# Swaps in a nanobody against a Methanobrevibacter PsbP domain protein

The site on the PsbP C-terminal domain-containing protein from Methanobrevibacter posed a mixed chemical problem. Aromatic and aliphatic side chains lay among charged and polar ones, so a nanobody had to cover greasy surface without leaving buried polar groups unpaired. All structures and binding effects described here, however plausible, were predicted rather than measured.

Target sequence: MKTFNTGKITFEYPIEWDVEKADILSNPDCIATLSKGQDNLINAVMFPTATNLDDYKIFMEDAITDDGGVIIASDFIQIAGKDAIKLHANMDTPEINFDIHTYVFIEKGDIYIFELRTLDISGESEREFKNIVSTFEILK

Starting nanobody: EVQLVESGGGLVQPGRSLTLSCAASGFSIKYVRMGWYRQAPGKQRELVAAILDESPYYADSVKGRFTISRDNAKNSIYLQMNSLRPEDTALYYCAAFFIFLSKRYWGQGTQVTVSS

The predicted pose of the binder on its target:
């Protein structure tokens, strides 16, 4: 397990995932991108917000369905000792079919979004993603 | 094709106001984090203001003076810049951040010059 730390947040991730710290000028809202091979991409995103989990859940569901996605599950859960949204959706485009798994946290006026896009149908990448997100901490 | 076209820049005196516009095409701005950045000569591009849905964000240097807004029907965002200062002089860029793709697109910029 490796540790990712920006001074604002930390999480742990398996050694087989490659991590790239985001370029704030190009992606000021993206904290990190993690990849495992060509089939798995995790984006970690943070930005300030006035919204709450209830309202953001509706917004996110609408954004996904407007883009042609199919929501498989969308729930409020506890993970990493925090309230979160957990969403699972499928995108079926003419070019590619892939799954999206998203965890959303809102803490002290900031939203934190972890999103896995994956072609893995075995469930291994989803399980690894859940384990990564479960180690998420917001530093003071 | 994603396109962002800025307009409304110009030369103004300190204390005056300008409104910048950014017209988007090739996508709907409704679910996209839209923003204004600026770049002064010899400096790095910096975030000025951003908006996602109804939630605006402002850099500290512009809070209380600038207002970002959007009109989904016109597929456009605006930056109302009040009480302009010489340090606001910069090339102002419209940007679209597609959160779920982790991608950002830029306009070509509109110049704002604040000078006596």
């Amino acid at each position: 397990m490796k540790t990712f730390n920006t001074g604002k947040i930390t999480f742990e991730y398996p050694i087989e995932w490659d991590v790239e710290k985001a370029d704030i000028l190009s992606n000021p809202d993206c904290i990190a991108t993690l990849s495992k091979g060509q089939d798995n991409l995790i984006n970690a995103v943070m930005f300030p917000t006035a919204t709450n989990l209830d309202d953001y859940k509706i917004f996110m569901e609408d954004a996904i369905t407007d883009d042609g996605g199919v929501i498989i599950a969308s729930d409020f859960i506890q993970i990493a000792g925090k309230d979160a949204i957990k969403l699972h959706a499928n995108m079926d485009t003419p070019e590619i079919n892939f799954d999206i798994h998203t965890y959303v946290f809102i803490e002290k006026g900031d939203i934190y979004i972890f999103e896995l896009r994956t072609l893995d149908i075995s469930g291994e990448s989803e399980r690894e993603f859940k384990n990564i997100v479960s180690t998420f901490e917001i530093l003071k | 094709e994603v396109q962002l076209v800025e307009s409304g820049g110009g030369l103004v005196q300190p204390g005056r106001s300008l409104t910048l516009s950014c017209a988007a095409s090739g996508f709907s701005i409704k679910y996209v984090r839209m923003g204004w950045y600026r770049q002064a000569p010899g400096k790095q591009r910096e975030l000025v203001a951003a908006i996602l849905d109804e939630s605006p964000y402002y850099a500290d240097s512009v809070k209380g003076r600038f207002t970002i807004s959007r009109d989904n029907a016109k597929n456009s965002i605006y930056l109302q810049m009040n009480s302009l200062r010489p340090e606001d002089t910069a090339l102002y860029y419209c940007a679209a951040f597609f959160i779920f793709l982790s991608k950002r697109y830029w306009g070509q910029g509109t110049q704002v010059t604040v000078s006596s």

Numbering runs sequentially along each chain and follows no antibody scheme. Residues belong to the nanobody unless marked as the target's. Each variant was compared with the current lead, initially the starting design.

## Y31L/R104A

Pairing Y31L in CDR1 with R104A in CDR3 was predicted to weaken binding. Y31 had lain across target helix residues F59, D62, A63 and D66, whereas leucine reached only target F59. Position 104 traded target P28 for S26, the pose shifted, and CDR2 lost contacts. Losing the broad tyrosine ring was a plausible cause, though neither swap was tested alone.

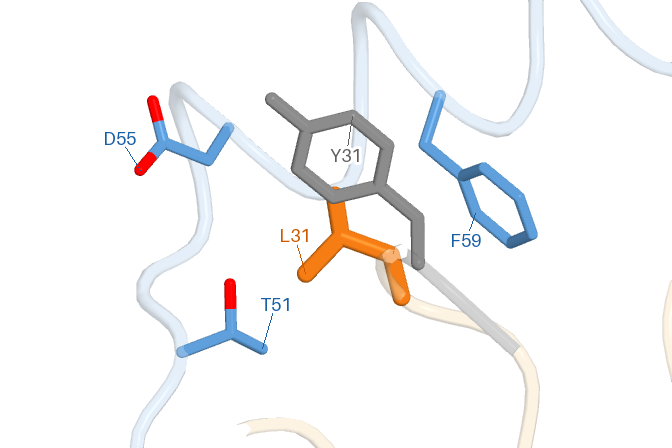
Y31L near target T51, D55 and F59, with the old binder laid onto the new pose (old side chain gray, new orange, target residues blue). The close-ups each come from a single predicted structure, whose polar contacts are dashed; the text follows the consensus of the predictions, so the two can differ.

## S102L

S102L in CDR3 was expected to reduce affinity. Serine had touched target N43, and leucine extended this to target E115 and R117. Pressing a hydrocarbon against two charged residues may have cost more than the added packing returned.

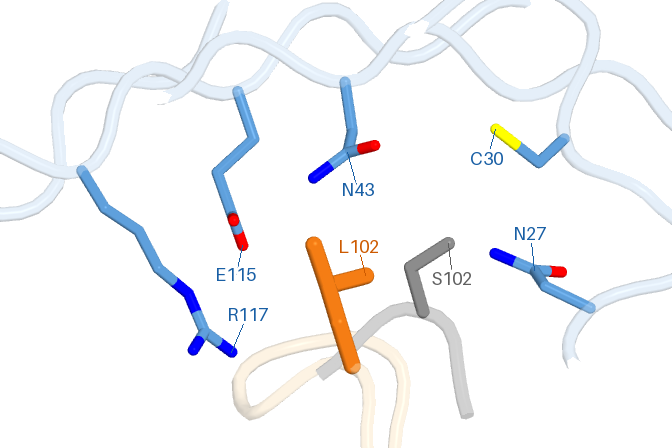
S102L beside target N27, C30, N43, E115 and R117.

## L101G/R104S

These two CDR3 swaps were predicted to improve binding, and the variant became the current lead. L101 had only grazed target R117, while glycine formed a backbone hydrogen bond to target E115. Position 104 left target P28 to meet target N27 and hydrogen-bond to the backbone of target S26. Smaller residues may have let the loop settle closer, but their contributions could not be separated.

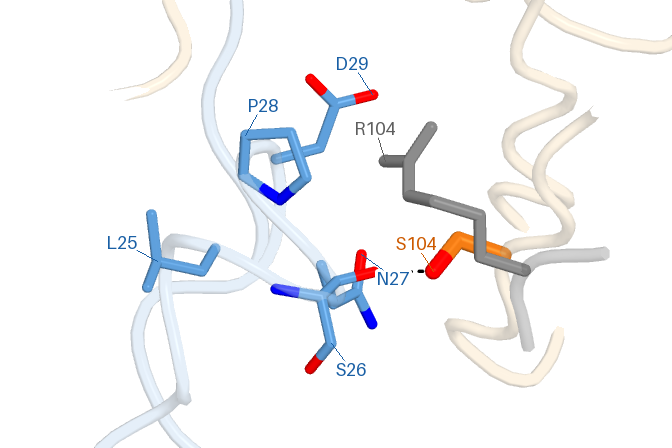
R104S along target residues L25 to D29.

## R33H

R33H in CDR1 was predicted to impair binding severely. Arginine had formed a salt bridge with target D29 while resting against target F47. Histidine kept the latter contact and hydrogen-bonded to target Y56, but lost the bridge. Being shorter and mostly neutral, it was probably a poor partner for the aspartate.

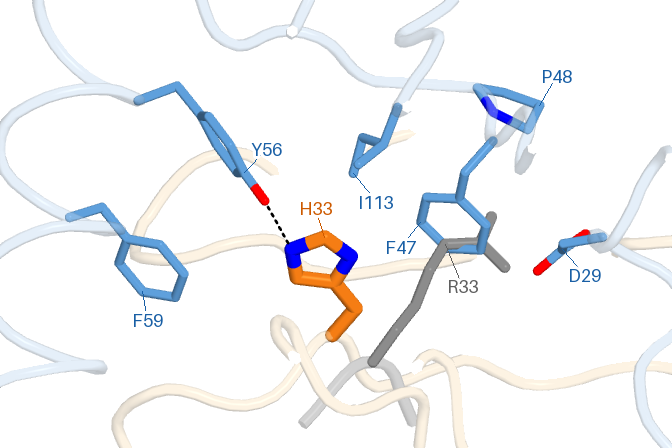
R33H among target D29, F47, Y56 and F59.

## R33A

Alanine at the same position was also expected to reduce affinity sharply. It still touched target F47, but the salt bridge vanished, the pose moved, and Y37 and F97 came away from target P28. This suggested that the charge pair helped position the nanobody.

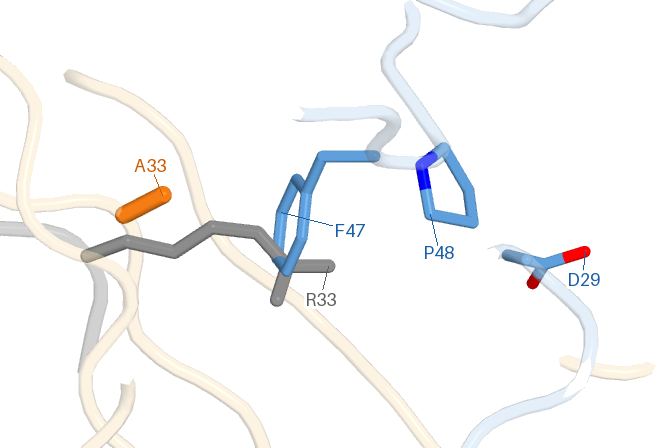
R33A beside target D29, F47 and P48.

## R33K/F100V

Combining R33K in CDR1 with F100V in CDR3 was predicted to strengthen binding, and both swaps were carried forward. Lysine preserved the salt bridge to target D29 and the contact with target F47. F100 had touched target A63 and I64, of which valine kept I64. Elsewhere, S55 gained a hydrogen bond to the backbone of target A50. The slimmer pair may have seated better, though neither swap could be credited alone.

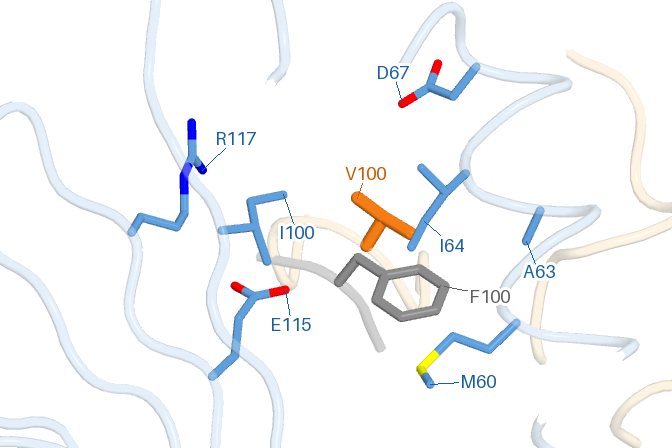
F100V near target M60, A63, I64 and E115.

## S102L with R33K/F100V/L101G/R104S

Repeated on the current lead, S102L was expected to enhance affinity and was kept. Where serine had touched only target N43, leucine also reached target V45 and E115, and I99 gained target Y56. This time the leucine met the hydrophobic target V45 rather than the charged target R117. The intervening swaps had probably changed where it could sit.

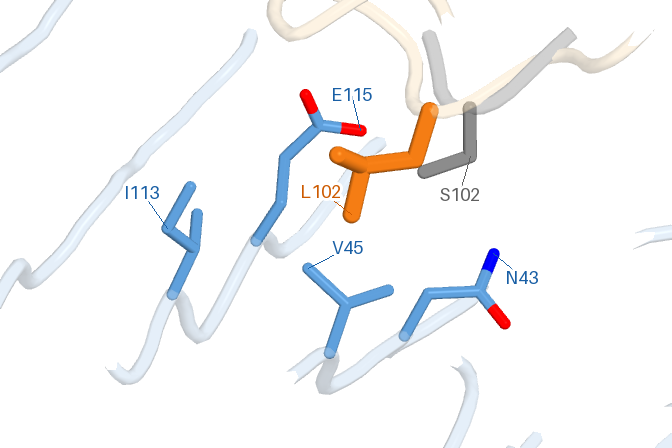
S102L beside target N43, V45, I113 and E115.

## V100R/K103A

This CDR3 pair was predicted to be very harmful. V100 had nestled against target I64 and M91. Arginine lost target I64, although it reached target I100 and formed a salt bridge with target D67. K103 had sat near target R117, while alanine found no lasting partner, and L102 lost target E115. A charge in mostly hydrophobic surroundings may have been costly, but K103A could also have contributed.

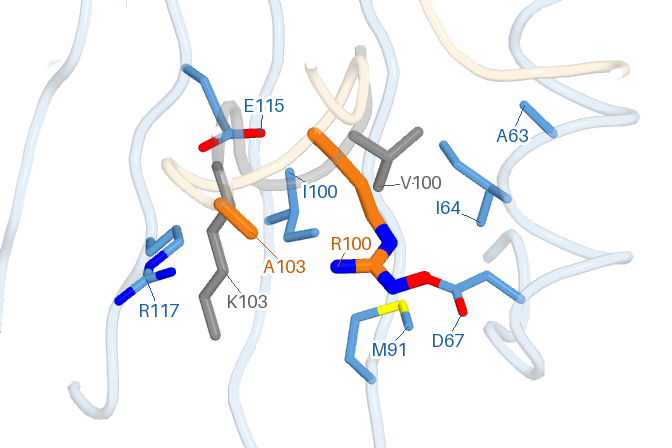
V100R/K103A with target I64, D67, M91, I100 and R117.

## K103L

The single CDR3 swap K103L was predicted to weaken binding. It removed a positive charge from beside target R117, which might have eased repulsion, but leucine made no stable contact and Y57 lost target F47. The local contacts did not explain the result.

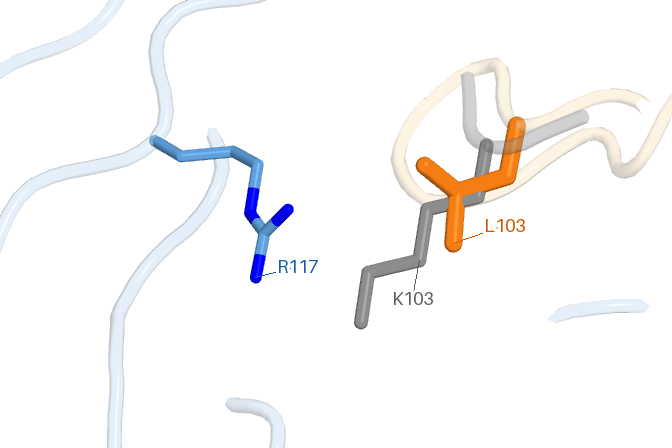
K103L near target R117.

## S55M

S55M in CDR2 was predicted to be harmless, with binding about unchanged, and the current lead kept its serine. The hydrogen bond to the backbone of target A50 gave way to methionine packing against target A50 and T51, apparently an even trade.

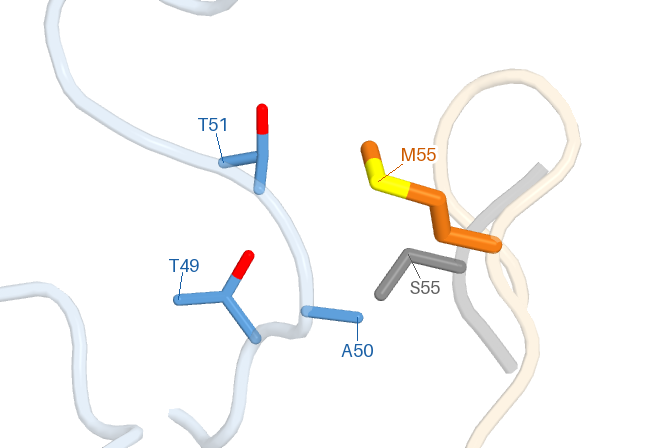
S55M beside target T49, A50 and T51.

## K33L

Leucine in place of K33 in CDR1 was predicted to impair binding greatly. Contact with target F47 survived, but the salt bridge to target D29 went, as did the hydrogen bonds from R45 and S55 to the target backbone. Leucine could mimic the greasy stem of lysine, so the charged tip seemed to be what mattered.

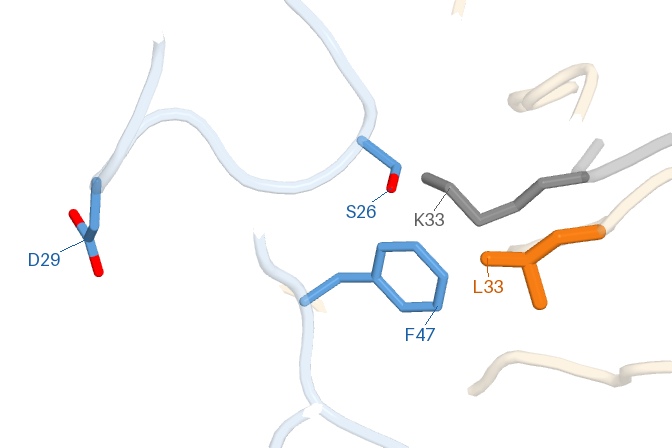
K33L near target S26, D29 and F47.

## K33H/V100M

Together, K33H in CDR1 and V100M in CDR3 were expected to reduce affinity substantially. Histidine again exchanged the bridge to target D29 for a hydrogen bond to target Y56. Methionine retained target I64 and M91 and added target I100. The earlier R33H result pointed to the missing bridge as the likelier cause, leaving methionine's own effect unknown.

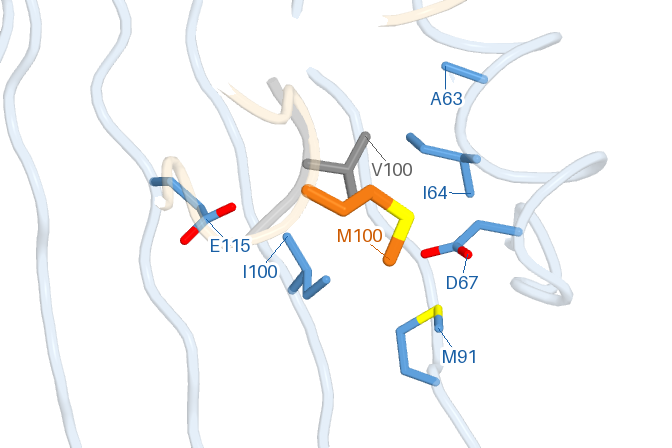
V100M among target A63, I64, M91 and I100.

## L52R/Y57V

These CDR2 swaps were predicted to weaken binding drastically. L52 had covered target F47 and F59, and Y57 had covered target F47 and P48. The variant could not be placed reliably, so its contacts were unknown. Adding charge to an aromatic patch while removing a ring plausibly spoiled the fit.

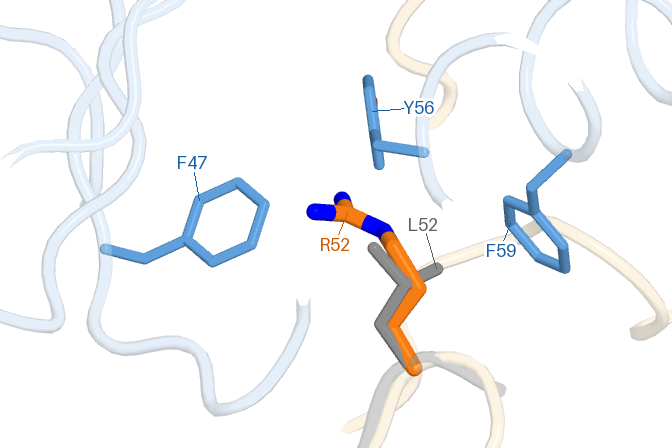
L52R near target F47, Y56 and F59, with the variant laid onto the earlier design's pose.

## D53I/L102K

D53I in CDR2 with L102K in CDR3 was predicted to be harmful. Isoleucine kept target F59 and added target D55. Lysine kept target N43 and made hydrogen bonds to target N27 and T33, but surrendered target V45 and E115. Y31 also lost target F59. The new polar contacts may not have repaid the lost packing, though either swap could have been responsible.

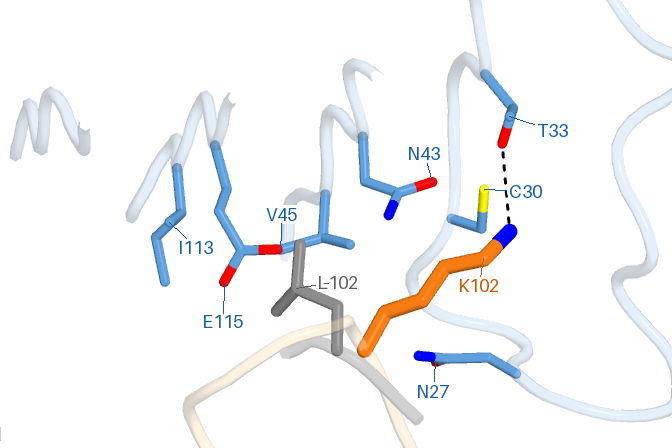
L102K among target N27, T33, N43, V45 and E115.

## S55A/K103Q

Joining S55A in CDR2 to K103Q in CDR3 was predicted to impair binding. Alanine touched target A50 but lacked the hydroxyl that had bonded to its backbone. Glutamine removed the charge near target R117 and merely brushed target N27, while F97 moved from target N27 and P28 to V45 and F47. The lost hydrogen bond, the lost lysine or both may have mattered.

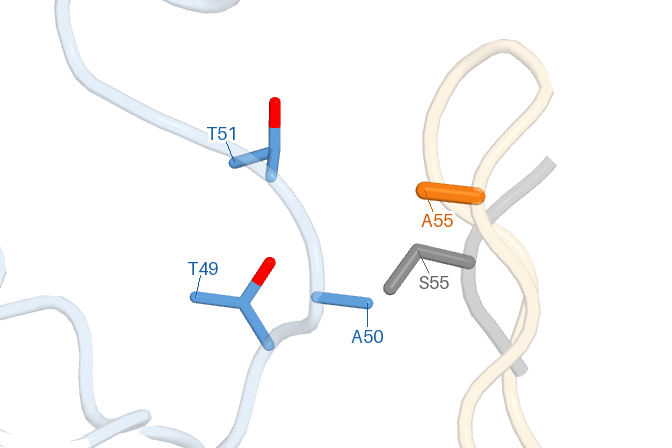
S55A beside target T49, A50 and T51.

## R33K/F100V/L101G/S102L/R104S

The best design overall carried these five swaps, which together were expected to enhance affinity greatly over the start. Its interface was modelled with confidence.

Final nanobody: EVQLVESGGGLVQPGRSLTLSCAASGFSIKYVKMGWYRQAPGKQRELVAAILDESPYYADSVKGRFTISRDNAKNSIYLQMNSLRPEDTALYYCAAFFIVGLKSYWGQGTQVTVSS

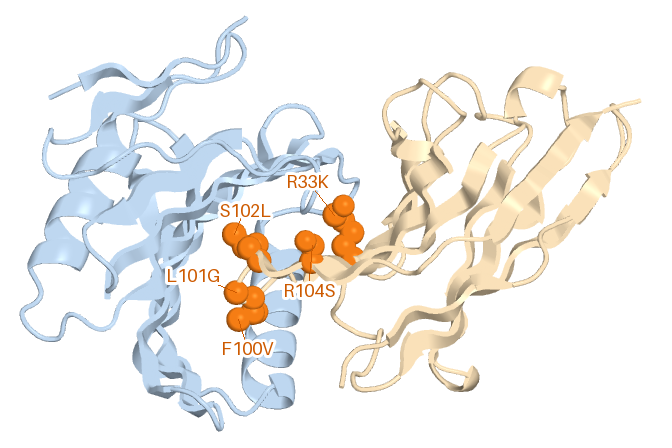
The whole final complex, with the target pale blue, the nanobody pale orange and the side chains that differ from the start as orange spheres.

## What the target wanted from a binder

The predictions most clearly favored a long, positive side chain at position 33, paired with target D29. Lysine and arginine both served, whereas histidine, alanine and leucine did not. Around this pair, Y31, L52, Y57 and I99 laid aromatic and aliphatic surface over target F47 and the helix bearing target F59, while Y37, F97 and W106 covered target P28.

In CDR3, the favored combination was a compact hydrophobe at 100 against target I64 and M91, glycine at 101 bonding through its backbone to target E115, and a small hydroxyl side chain at 104 for target S26. Leucine at 102 was favored only in the background where it reached target V45. Position 55 accepted either serine's hydrogen bond or methionine's packing.

The predictions argued against losing the salt bridge to target D29 and against replacing K103, despite its nearness to target R117. They also disfavored variants that shrank Y31 or Y57 or put a positive charge at 52, 100 or 102, although each of those changes was seen only alongside another swap.